Scientist: What kind of surface does this antibody Fv cover on its target, a DUF7344 domain-containing protein from Halogeometricum?

Colleague: A strongly acidic one, spanning helices, strands and loops, with small nonpolar patches among the carboxylates. The structures and outcomes here all come from computer predictions, with no experiment to confirm them.

Scientist: The target's sequence is MDSYDPATLSKDEAYEFASNERRRSLIRTLIADGAQPLSRVVDEVVPDAYEESFEDSCVDARRNVRIALGHTDIPRLDAGGVVDYDYADEVVAPDDRIEELEPLV

The starting binder is VH: QVQLQQSRAELARPGASVKMSCKASGYTNDRGRLQWVKQRPGQALEWIGYIYPKNGFTKNNQKFKDKATLTADKSSSTAYMQLSSLTSDDSAVYYCARYYRGSDYWGQGTTLTVSS VL: DIVLTQSPAILSVTPGDSVSLSCRASQSVDNKLHWYQQRSHESPRLLITYVSSLLSGIPSRFSGNGSGTDFTLNINSVETEDFGMYFCQQKNGYPYTFGGGTKLEIK

Backbone model:
């Protein structure tokens, strides 16, 4: 914690961006695999966000994760220079600052 | 220390193609994107596009869609840009560049001269 | 394409002067505005990312401010190593674009 020093993000921004498991899972997925379709990112994030398995939660989990990523997480992280979302191609990509969050995710 | 080493200057005829390279050395992290930039003498920089070497994904400036093709070879830590159907407007210095965690890295540039 | 207009085109100063370089965008680029330096016969060098965040190793006499469409690079007490070209770049919309540059030269 005390040794964490993001290069260009403030600590407050970094902690906010990494403040929930859904965003941490998204960031980890992009660091590991690079740019990819949103649908594939959703598939990778669902197990981390909803690991406890319930029949109802499996169907709703994909929809809820897709909605949260698309309406909340991606816009916030895009504004912060962490991810880049191409609405035309529906591709989510790492942006310049994403590796600054690596210690938190 | 991290370095991007670009291939040597090229002299070409109109209508030809050239392929220039950008090799990373001293580099311990292959993540991030590698961008290519054009600069004609005494002029501003133009963004050509970028490539994610890990999976080959590219994003290109539409202006260069039929001009520049970006590729990468992960096993040699080398990225390539091929310029096709050369004209005198393609005479420029071409840079590769990468940003990582608060630091940027630029190749030394490859000068292309297209003359008849 | 988002056009970035830099002014002035040439800025002649004496070492020790403080200067401000302007970059104006044709539409909002939010905070995704970056500043580069290019000394004569050198590759470009990123100075400031996201309007005001200095890169590692960049002297604190450089600072940036602005938002939306109007941005400023400040150099407090210019040193002889600072002469050269300065470019802004936006990364808010594709294609990414650069401004035409400001040449900082010795008076």
């Amino acid at each position: 914690m005390d040794s964490y020093d993001p290069a260009t993000l403030s600590k407050d921004e970094a902690y906010e961006f990494a403040s929930n498991e859904r965003r941490r899972s998204l960031i980890r997925t992009l660091i590991a695999d690079g740019a990819q379709p949103l649908s594939r990112v959703v598939d990778e994030v669902v197990p981390d966000a909803y690991e406890e398995s319930f029949e109802d939660s499996c169907v709703d989990a994909r929809r809820n994760v897709r909605i949260a990523l698309g309406h909340t997480d991606i816009p916030r992280l895009d504004a912060g220079g962490v991810v880049d979302y191409d609405y035309a191609d529906e591709v989510v990509a790492p942006d310049d600052r994403i590796e600054e969050l690596e210690p938190l995710v | 220390q991290v370095q991007l080493q670009q291939s040597r200057a090229e002299l070409a005829r109109p209508g030809a193609s050239v392929k220039m390279s950008c090799k990373a050395s001293g580099y311990t992290n292959d993540r991030g994107r590698l961008q290519w930039v054009k600069q004609r003498p005494g002029q501003a920089l133009e963004w050509i596009g970028y490539i994610y070497p890990k999976n080959g994904f590219t994003k290109n400036n539409q202006k260069f869609k039929d001009k520049a093709t970006l590729t990468a070879d992960k096993s040699s830590s080398t990225a390539y840009m091929q310029l096709s159907s050369l004209t005198s407007d393609d005479s420029a210095v071409y840079y590769c560049a990468r940003y990582y965690r608060g630091s940027d890295y630029w190749g030394q540039g490859t000068t292309l001269t297209v003359s008849s | 394409d988002i056009v970035l207009t830099q002014s002035p085109a040439i800025l002649s100063v004496t070492p020790g002067d403080s200067v401000s370089l302007s970059c104006r965008a044709s539409q909002s680029v939010d905070n995704k505005l970056h500043w580069y330096q290019q000394r004569s016969h050198e590759s470009p060098r990123l100075l400031i990312t996201y309007v005001s965040s200095l890169l590692s190793g960049i002297p604190s006499r450089f600072s940036g401010n602005g938002s939306g469409t109007d941005f400023t690079l400040n150099i407090n007490s210019v040193e002889t190593e600072d002469f050269g070209m300065y470019f802004c770049q936006q990364k808010n919309g594709y294609p990414y674009t650069f401004g035409g540059g400001t040449k900082l030269e010795i008076k």

Numbering runs sequentially along each chain rather than following an antibody scheme. Each candidate is compared with the parent, the best design so far. Would heavy R33N/K54N/F57V be expected to tighten or loosen the grip?

Colleague: Loosen it, by prediction. In CDR-H1, heavy R33 forms salt bridges with target D95 and D96, while asparagine finds no steady partner. In CDR-H2, heavy 54 trades packing on target A32 for a backbone hydrogen bond to D33, and the smaller valine at heavy 57 keeps target A35 but loses V91. The cost can't be assigned to any one swap.

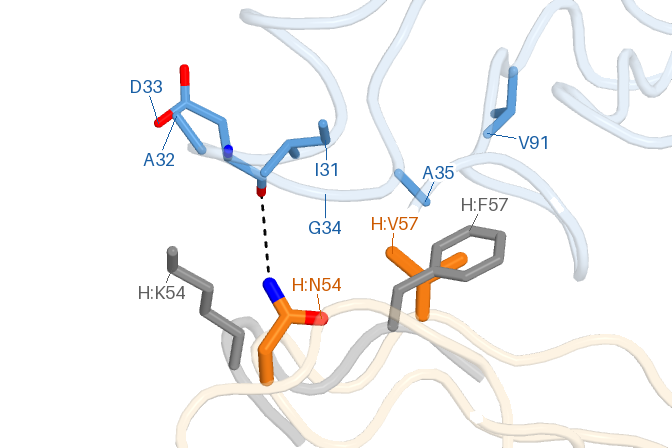
Heavy K54N and F57V near target A32, D33, A35 and V91, with old side chains gray, new ones orange and target residues blue. Dashes in these pictures mark polar contacts in a single prediction; only those that persist from model to model count as bonds in the text.

Scientist: Is heavy R31M/R33K/N55R predicted to bind more tightly than the parent?

Colleague: No, predicted binding is essentially unchanged. Heavy 31 loses its salt bridge to target E102, and lysine at heavy 33 holds only D95. Heavy 55 gives up backbone hydrogen bonds to target D33 and A35, and its arginine rests against D33 and the like-charged R40. New hydrogen bonds from heavy K54 and Y100 may compensate.

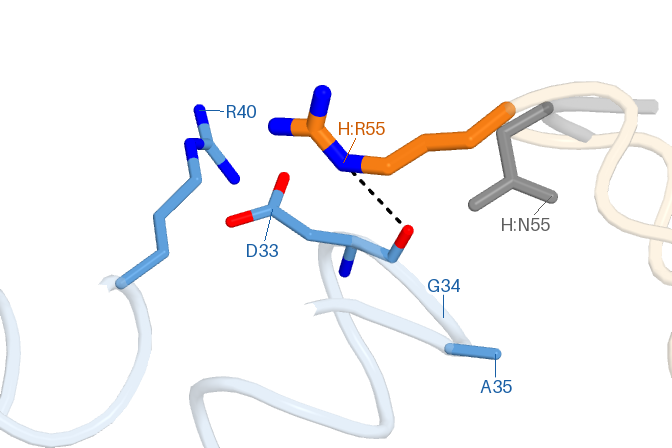
Heavy N55R beside target D33, G34, A35 and R40.

Scientist: Briefly, heavy R33K alone and predicted binding?

Colleague: No real effect. Lysine keeps the salt bridge to target D95 and drops the one to D96, so this position apparently needn't reach both.

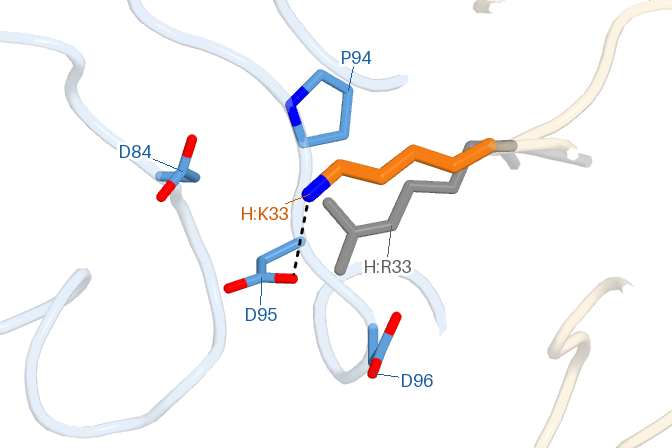
Heavy R33K with target D84, P94, D95 and D96.

Scientist: Does light K91P bring about stronger modelled binding?

Colleague: No, it weakens sharply. Light K91, in CDR-L3, pairs with D96 in a target loop, and proline makes no lasting contact. The lost charge pair probably matters, though proline could also distort the binder's loop.

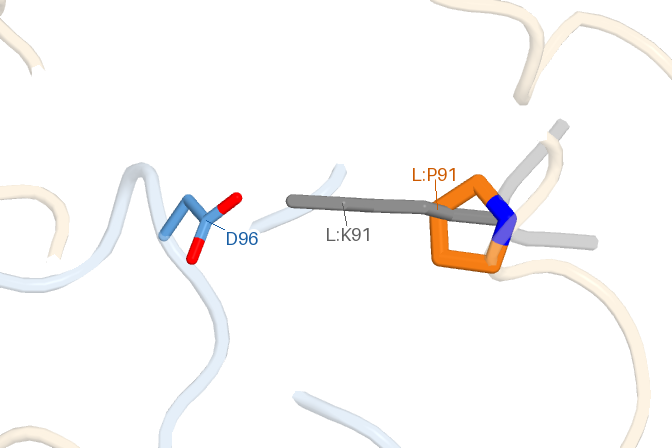
Light K91P next to target D96.

Scientist: Would heavy R31A tighten or loosen the predicted grip?

Colleague: Tighten it, so this becomes the parent. The salt bridge to target E102 goes, and alanine nestles against I31 in a target helix. Heavy R33 and Y50 also gain polar contacts with target D84. A small side chain may let the loop settle closer, which could be worth more than a flexible arginine's charge pair.

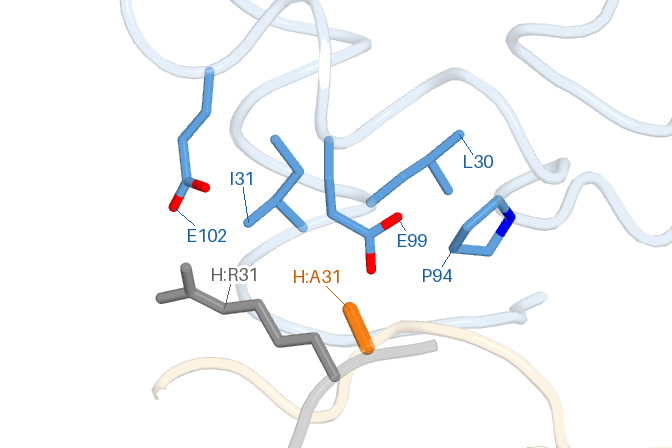
Heavy R31A among target residues including I31, E99 and E102.

Scientist: Does the model have heavy Y52I/F57Y/R101L binding more tightly than that parent?

Colleague: Yes, it predicts tighter binding, and these swaps carry forward. At heavy 52, isoleucine keeps the packing on target P94, but loses tyrosine's backbone hydrogen bond there and its contact with A35 and A93. Tyrosine at heavy 57 still covers target A35 and V91, and its hydroxyl reaches D89. In CDR-H3, leucine at heavy 101 gives up a salt bridge to target E102 and lies against E100 as well as E99. Which swap helps is unresolved.

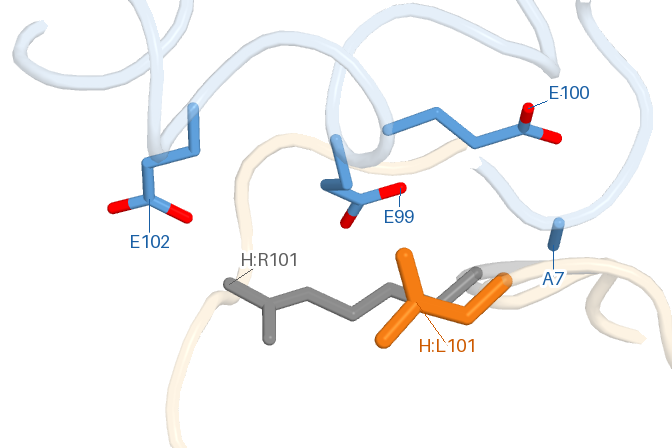
Heavy R101L with target A7, E99, E100 and E102.

Scientist: In short, what does light Y94H do to computed binding?

Colleague: Next to nothing, so the parent stays. Like tyrosine, histidine packs against D84 on a target strand and hydrogen bonds to it. Either polar ring seems able to do that job.

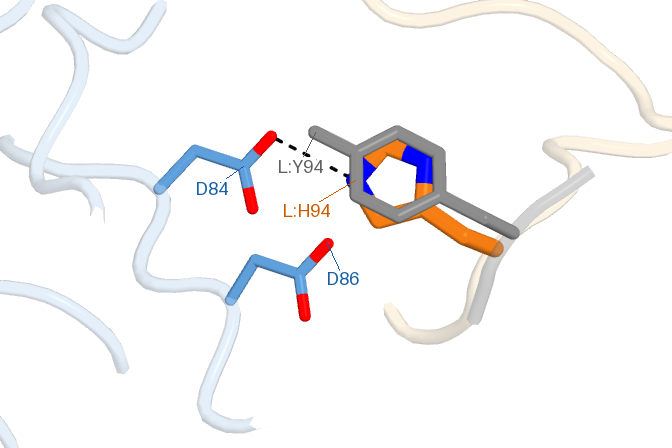
Light Y94H beside target D84 and D86.

Scientist: Is stronger binding predicted for light S53K?

Colleague: No, it matches the parent. This CDR-L2 serine hydrogen bonds to target R97, whereas lysine only grazes T8 and R97. That bond looks dispensable, and the added charge finds no acidic partner.

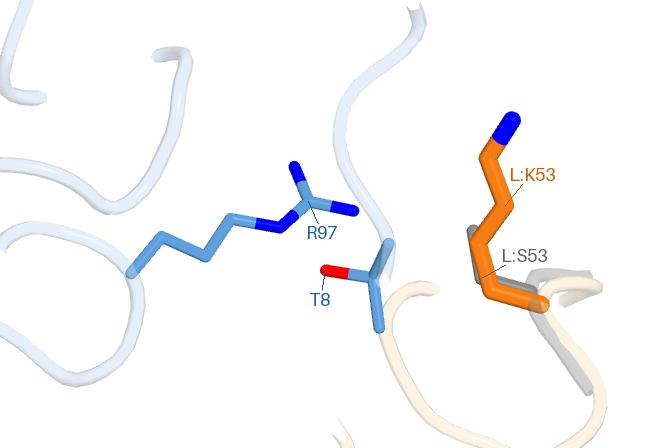
Light S53K near target T8 and R97.

Scientist: Would heavy A31P/heavy R33V/light T49V tighten or loosen the modelled grip?

Colleague: Loosen it greatly, and the binder shifts position. Heavy 31 loses target I31, heavy 33 loses D84, P94 and D95, and the framework residue light 49 loses its faint contact with T8 and R97. None of the replacements holds the target steadily. CDR-H1 may be reshaped, but no single swap can be blamed.

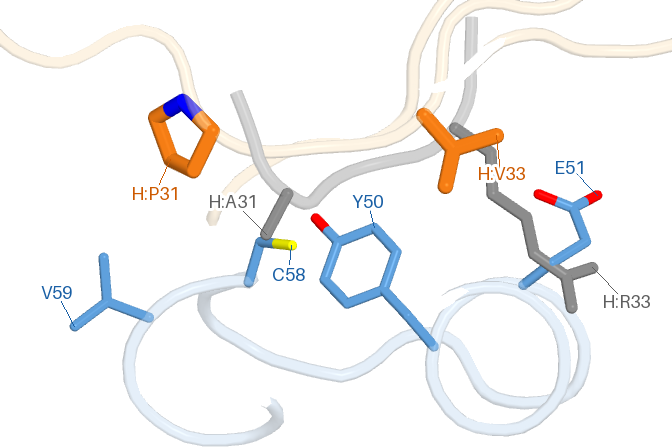
Heavy R33V and A31P, with the old binder laid onto the new pose, near target Y50, E51, C58 and V59.

Scientist: Is heavy G32R/light Y50R/light Y94V expected to bind more tightly?

Colleague: No, the prediction is far weaker, and too uncertain in placement to give new contacts. In the parent, heavy G32 just brushes target E99, light Y50 lies against G81 and R97, and light Y94 holds D84. Arginine might crowd the glycine's spot or repel target R97, and valine's side chain cannot hydrogen bond, but these remain untested explanations.

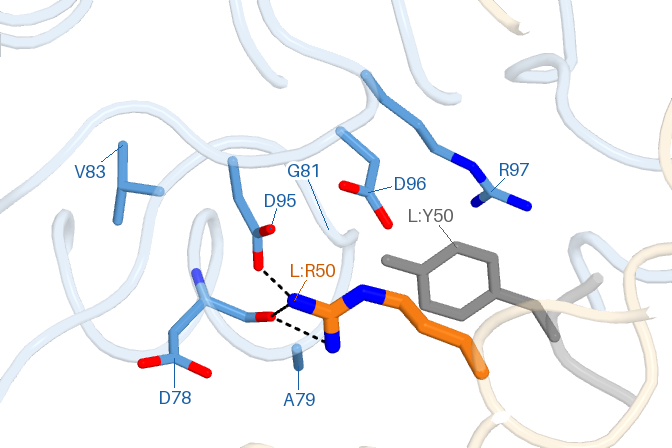
Light Y50R among target residues including D78, G81, D96 and R97.

Scientist: Briefly, heavy Y99R and the binding prediction?

Colleague: Essentially no effect. This CDR-H3 tyrosine hydrogen bonds to target T8 and E100 and rests on D96. Arginine keeps the D96 packing and replaces the hydrogen bonds with a salt bridge to it, apparently an even trade.

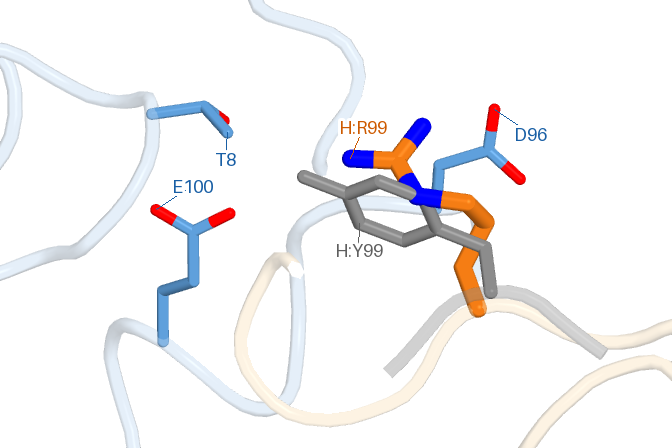
Heavy Y99R with target T8, D96 and E100.

Scientist: Does heavy R33L/heavy R98I/light Y50N strengthen predicted binding?

Colleague: No, it weakens drastically, and the model cannot place the binder reliably. The swaps remove heavy R33's salt bridges to target D84 and D95, heavy R98's to E99, and the light Y50 ring covering G81 and R97. Losing so much charge pairing and packing together may be too much, though their shares are unknown.

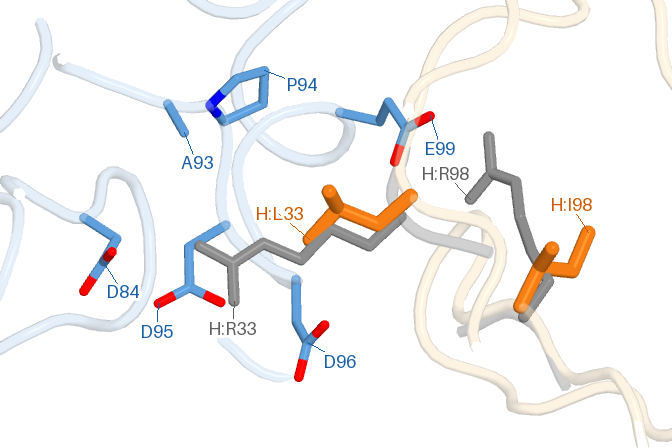
Heavy R33L and R98I, laid onto the earlier design's pose, near target D84, D95, D96 and E99.

Scientist: Should heavy I52L tighten or loosen the computed grip?

Colleague: Neither, likely. Leucine keeps isoleucine's packing on target P94 and adds A35, while nearby heavy R33 exchanges target D84 for D96. This nonpolar patch seems to accept either branching pattern.

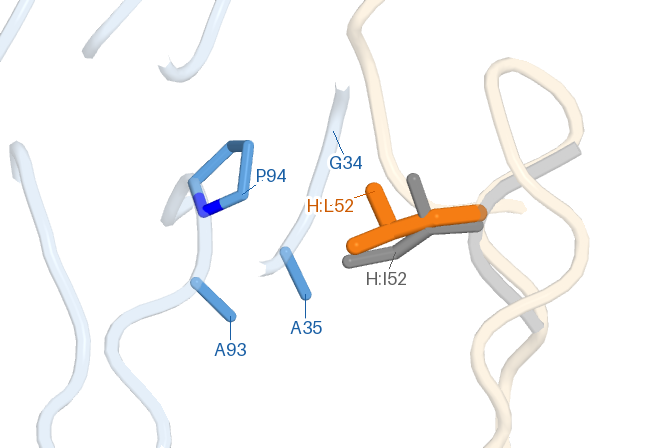
Heavy I52L against target G34, A35, A93 and P94.

Scientist: Does heavy Y100D bind more tightly in the prediction?

Colleague: No, modelled binding is weaker. The CDR-H3 tyrosine lies against E99 on a target helix. Aspartate removes that ring and puts a negative charge beside the glutamate, so lost packing and repulsion probably both contribute.

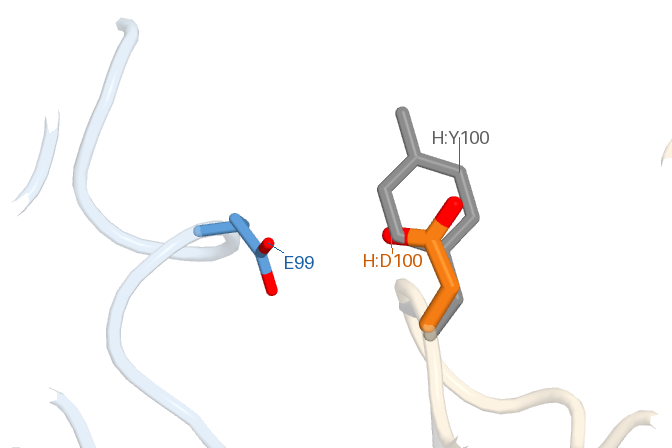
Heavy Y100D next to target E99.

Scientist: Heavy R33P and predicted binding?

Colleague: Improved, making this the parent. Arginine's salt bridges to target D84 and D95 vanish, along with its hydrogen bond to the P94 backbone, and proline simply packs on D95. But heavy A31 and G32 now form backbone hydrogen bonds to target E99. Proline may hold CDR-H1 in a shape that offers them. Candidates with asparagine, valine or leucine here fare worse in the predictions, but they carry other swaps too, and those side chains lack proline's constraint.

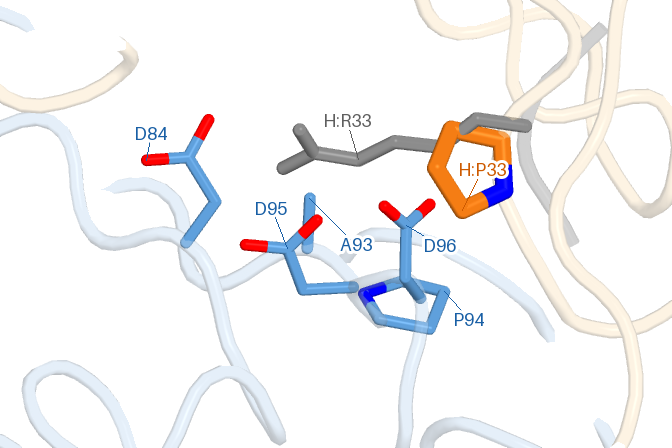
Heavy R33P with target D84, A93, P94, D95 and D96.

Scientist: Does heavy G102E lead to stronger computed binding?

Colleague: No, it falls steeply, and no trustworthy arrangement of the complex emerges. This CDR-H3 glycine sits just within reach of target A7, T8 and E100. Glutamate plausibly brings bulk where room is scarce and negative charge near E100, and the loop may also need glycine's flexibility.

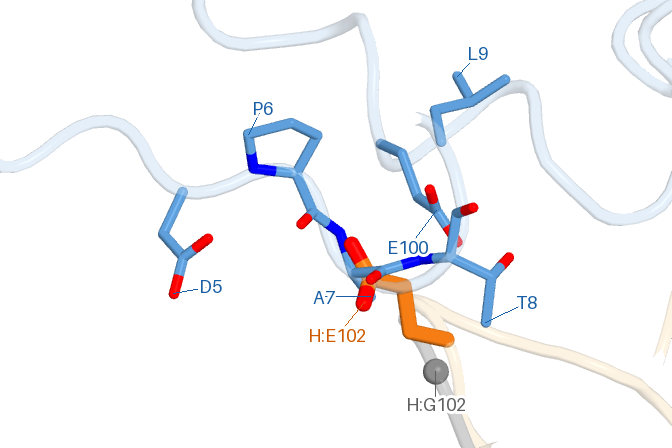
Heavy G102E, laid onto the earlier design's pose, near target D5, A7, T8 and E100.

Scientist: Would heavy Y57W be expected to tighten or loosen the hold?

Colleague: Probably neither. Tryptophan covers target A35, V91 and A93 as tyrosine does, and extends to D86. However, heavy K59 loses its packing on target D86 and its salt bridge to D89, so the larger ring may gain ground at its neighbour's expense.

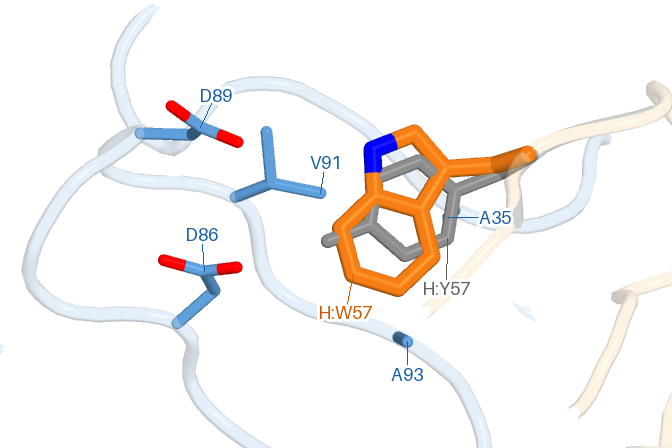
Heavy Y57W over target A35, D86, D89, V91 and A93.

Scientist: Is light L55I modelled as binding more tightly?

Colleague: No, the prediction hardly moves. Both side chains only skim target T8 from CDR-L2, so rearranging their branches probably changes little at the interface.

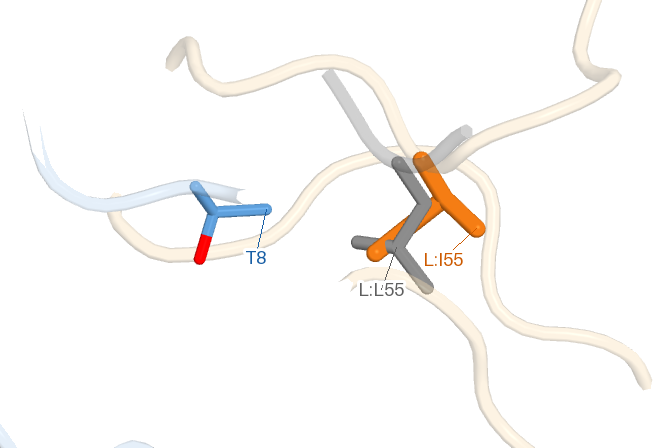
Light L55I near target T8.

Scientist: Which design comes out best overall?

Colleague: The one carrying heavy R31A/R33P/Y52I/F57Y/R101L, with the light chain unchanged. It is predicted to bind far better than the start, with a confidently modelled interface.

Its sequence is VH: QVQLQQSRAELARPGASVKMSCKASGYTNDAGPLQWVKQRPGQALEWIGYIIPKNGYTKNNQKFKDKATLTADKSSSTAYMQLSSLTSDDSAVYYCARYYLGSDYWGQGTTLTVSS VL: DIVLTQSPAILSVTPGDSVSLSCRASQSVDNKLHWYQQRSHESPRLLITYVSSLLSGIPSRFSGNGSGTDFTLNINSVETEDFGMYFCQQKNGYPYTFGGGTKLEIK

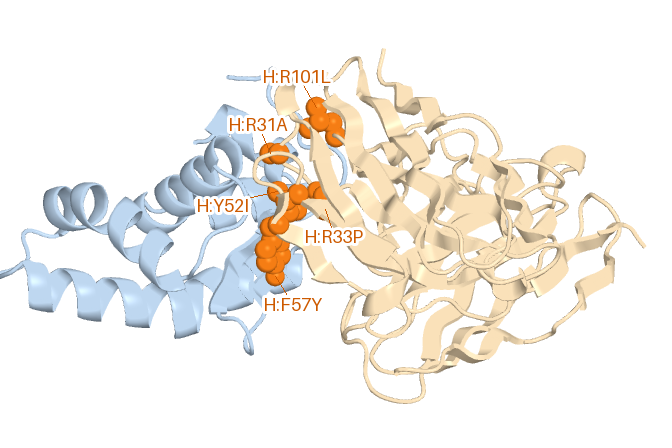
The whole final complex, with the target pale blue, the binder pale orange and side chains that differ from the start as orange spheres.

Scientist: So what does this target want from a binder?

Colleague: The predictions favor well-placed positive charge combined with close fit. Light K91 pairs with target D96 and has the clearest individual support. Light K32, heavy K59 and heavy R98 pair with target D78, D86/D89 and E99 respectively, though none is tested alone. Despite the acidic surface, CDR-H1 does better with alanine at heavy 31 and proline at heavy 33 than with arginines, its backbone bonding to target E99.

The favored packing puts isoleucine or leucine at heavy 52 on target P94, an aromatic ring at heavy 57 over A35, V91 and A93, and heavy Y100 and L101 against E99. Light Y50 covers target G81 and R97, a polar ring at light 94 meets D84, and heavy 99 accepts tyrosine or arginine beside D96.

The predictions argue against acidic side chains at heavy 100 or 102, where glycine is best left in place, and against proline at light 91. They also caution against stripping several charged or aromatic contacts at once, and show no gain from the swaps at light 53 and 55 on the rim.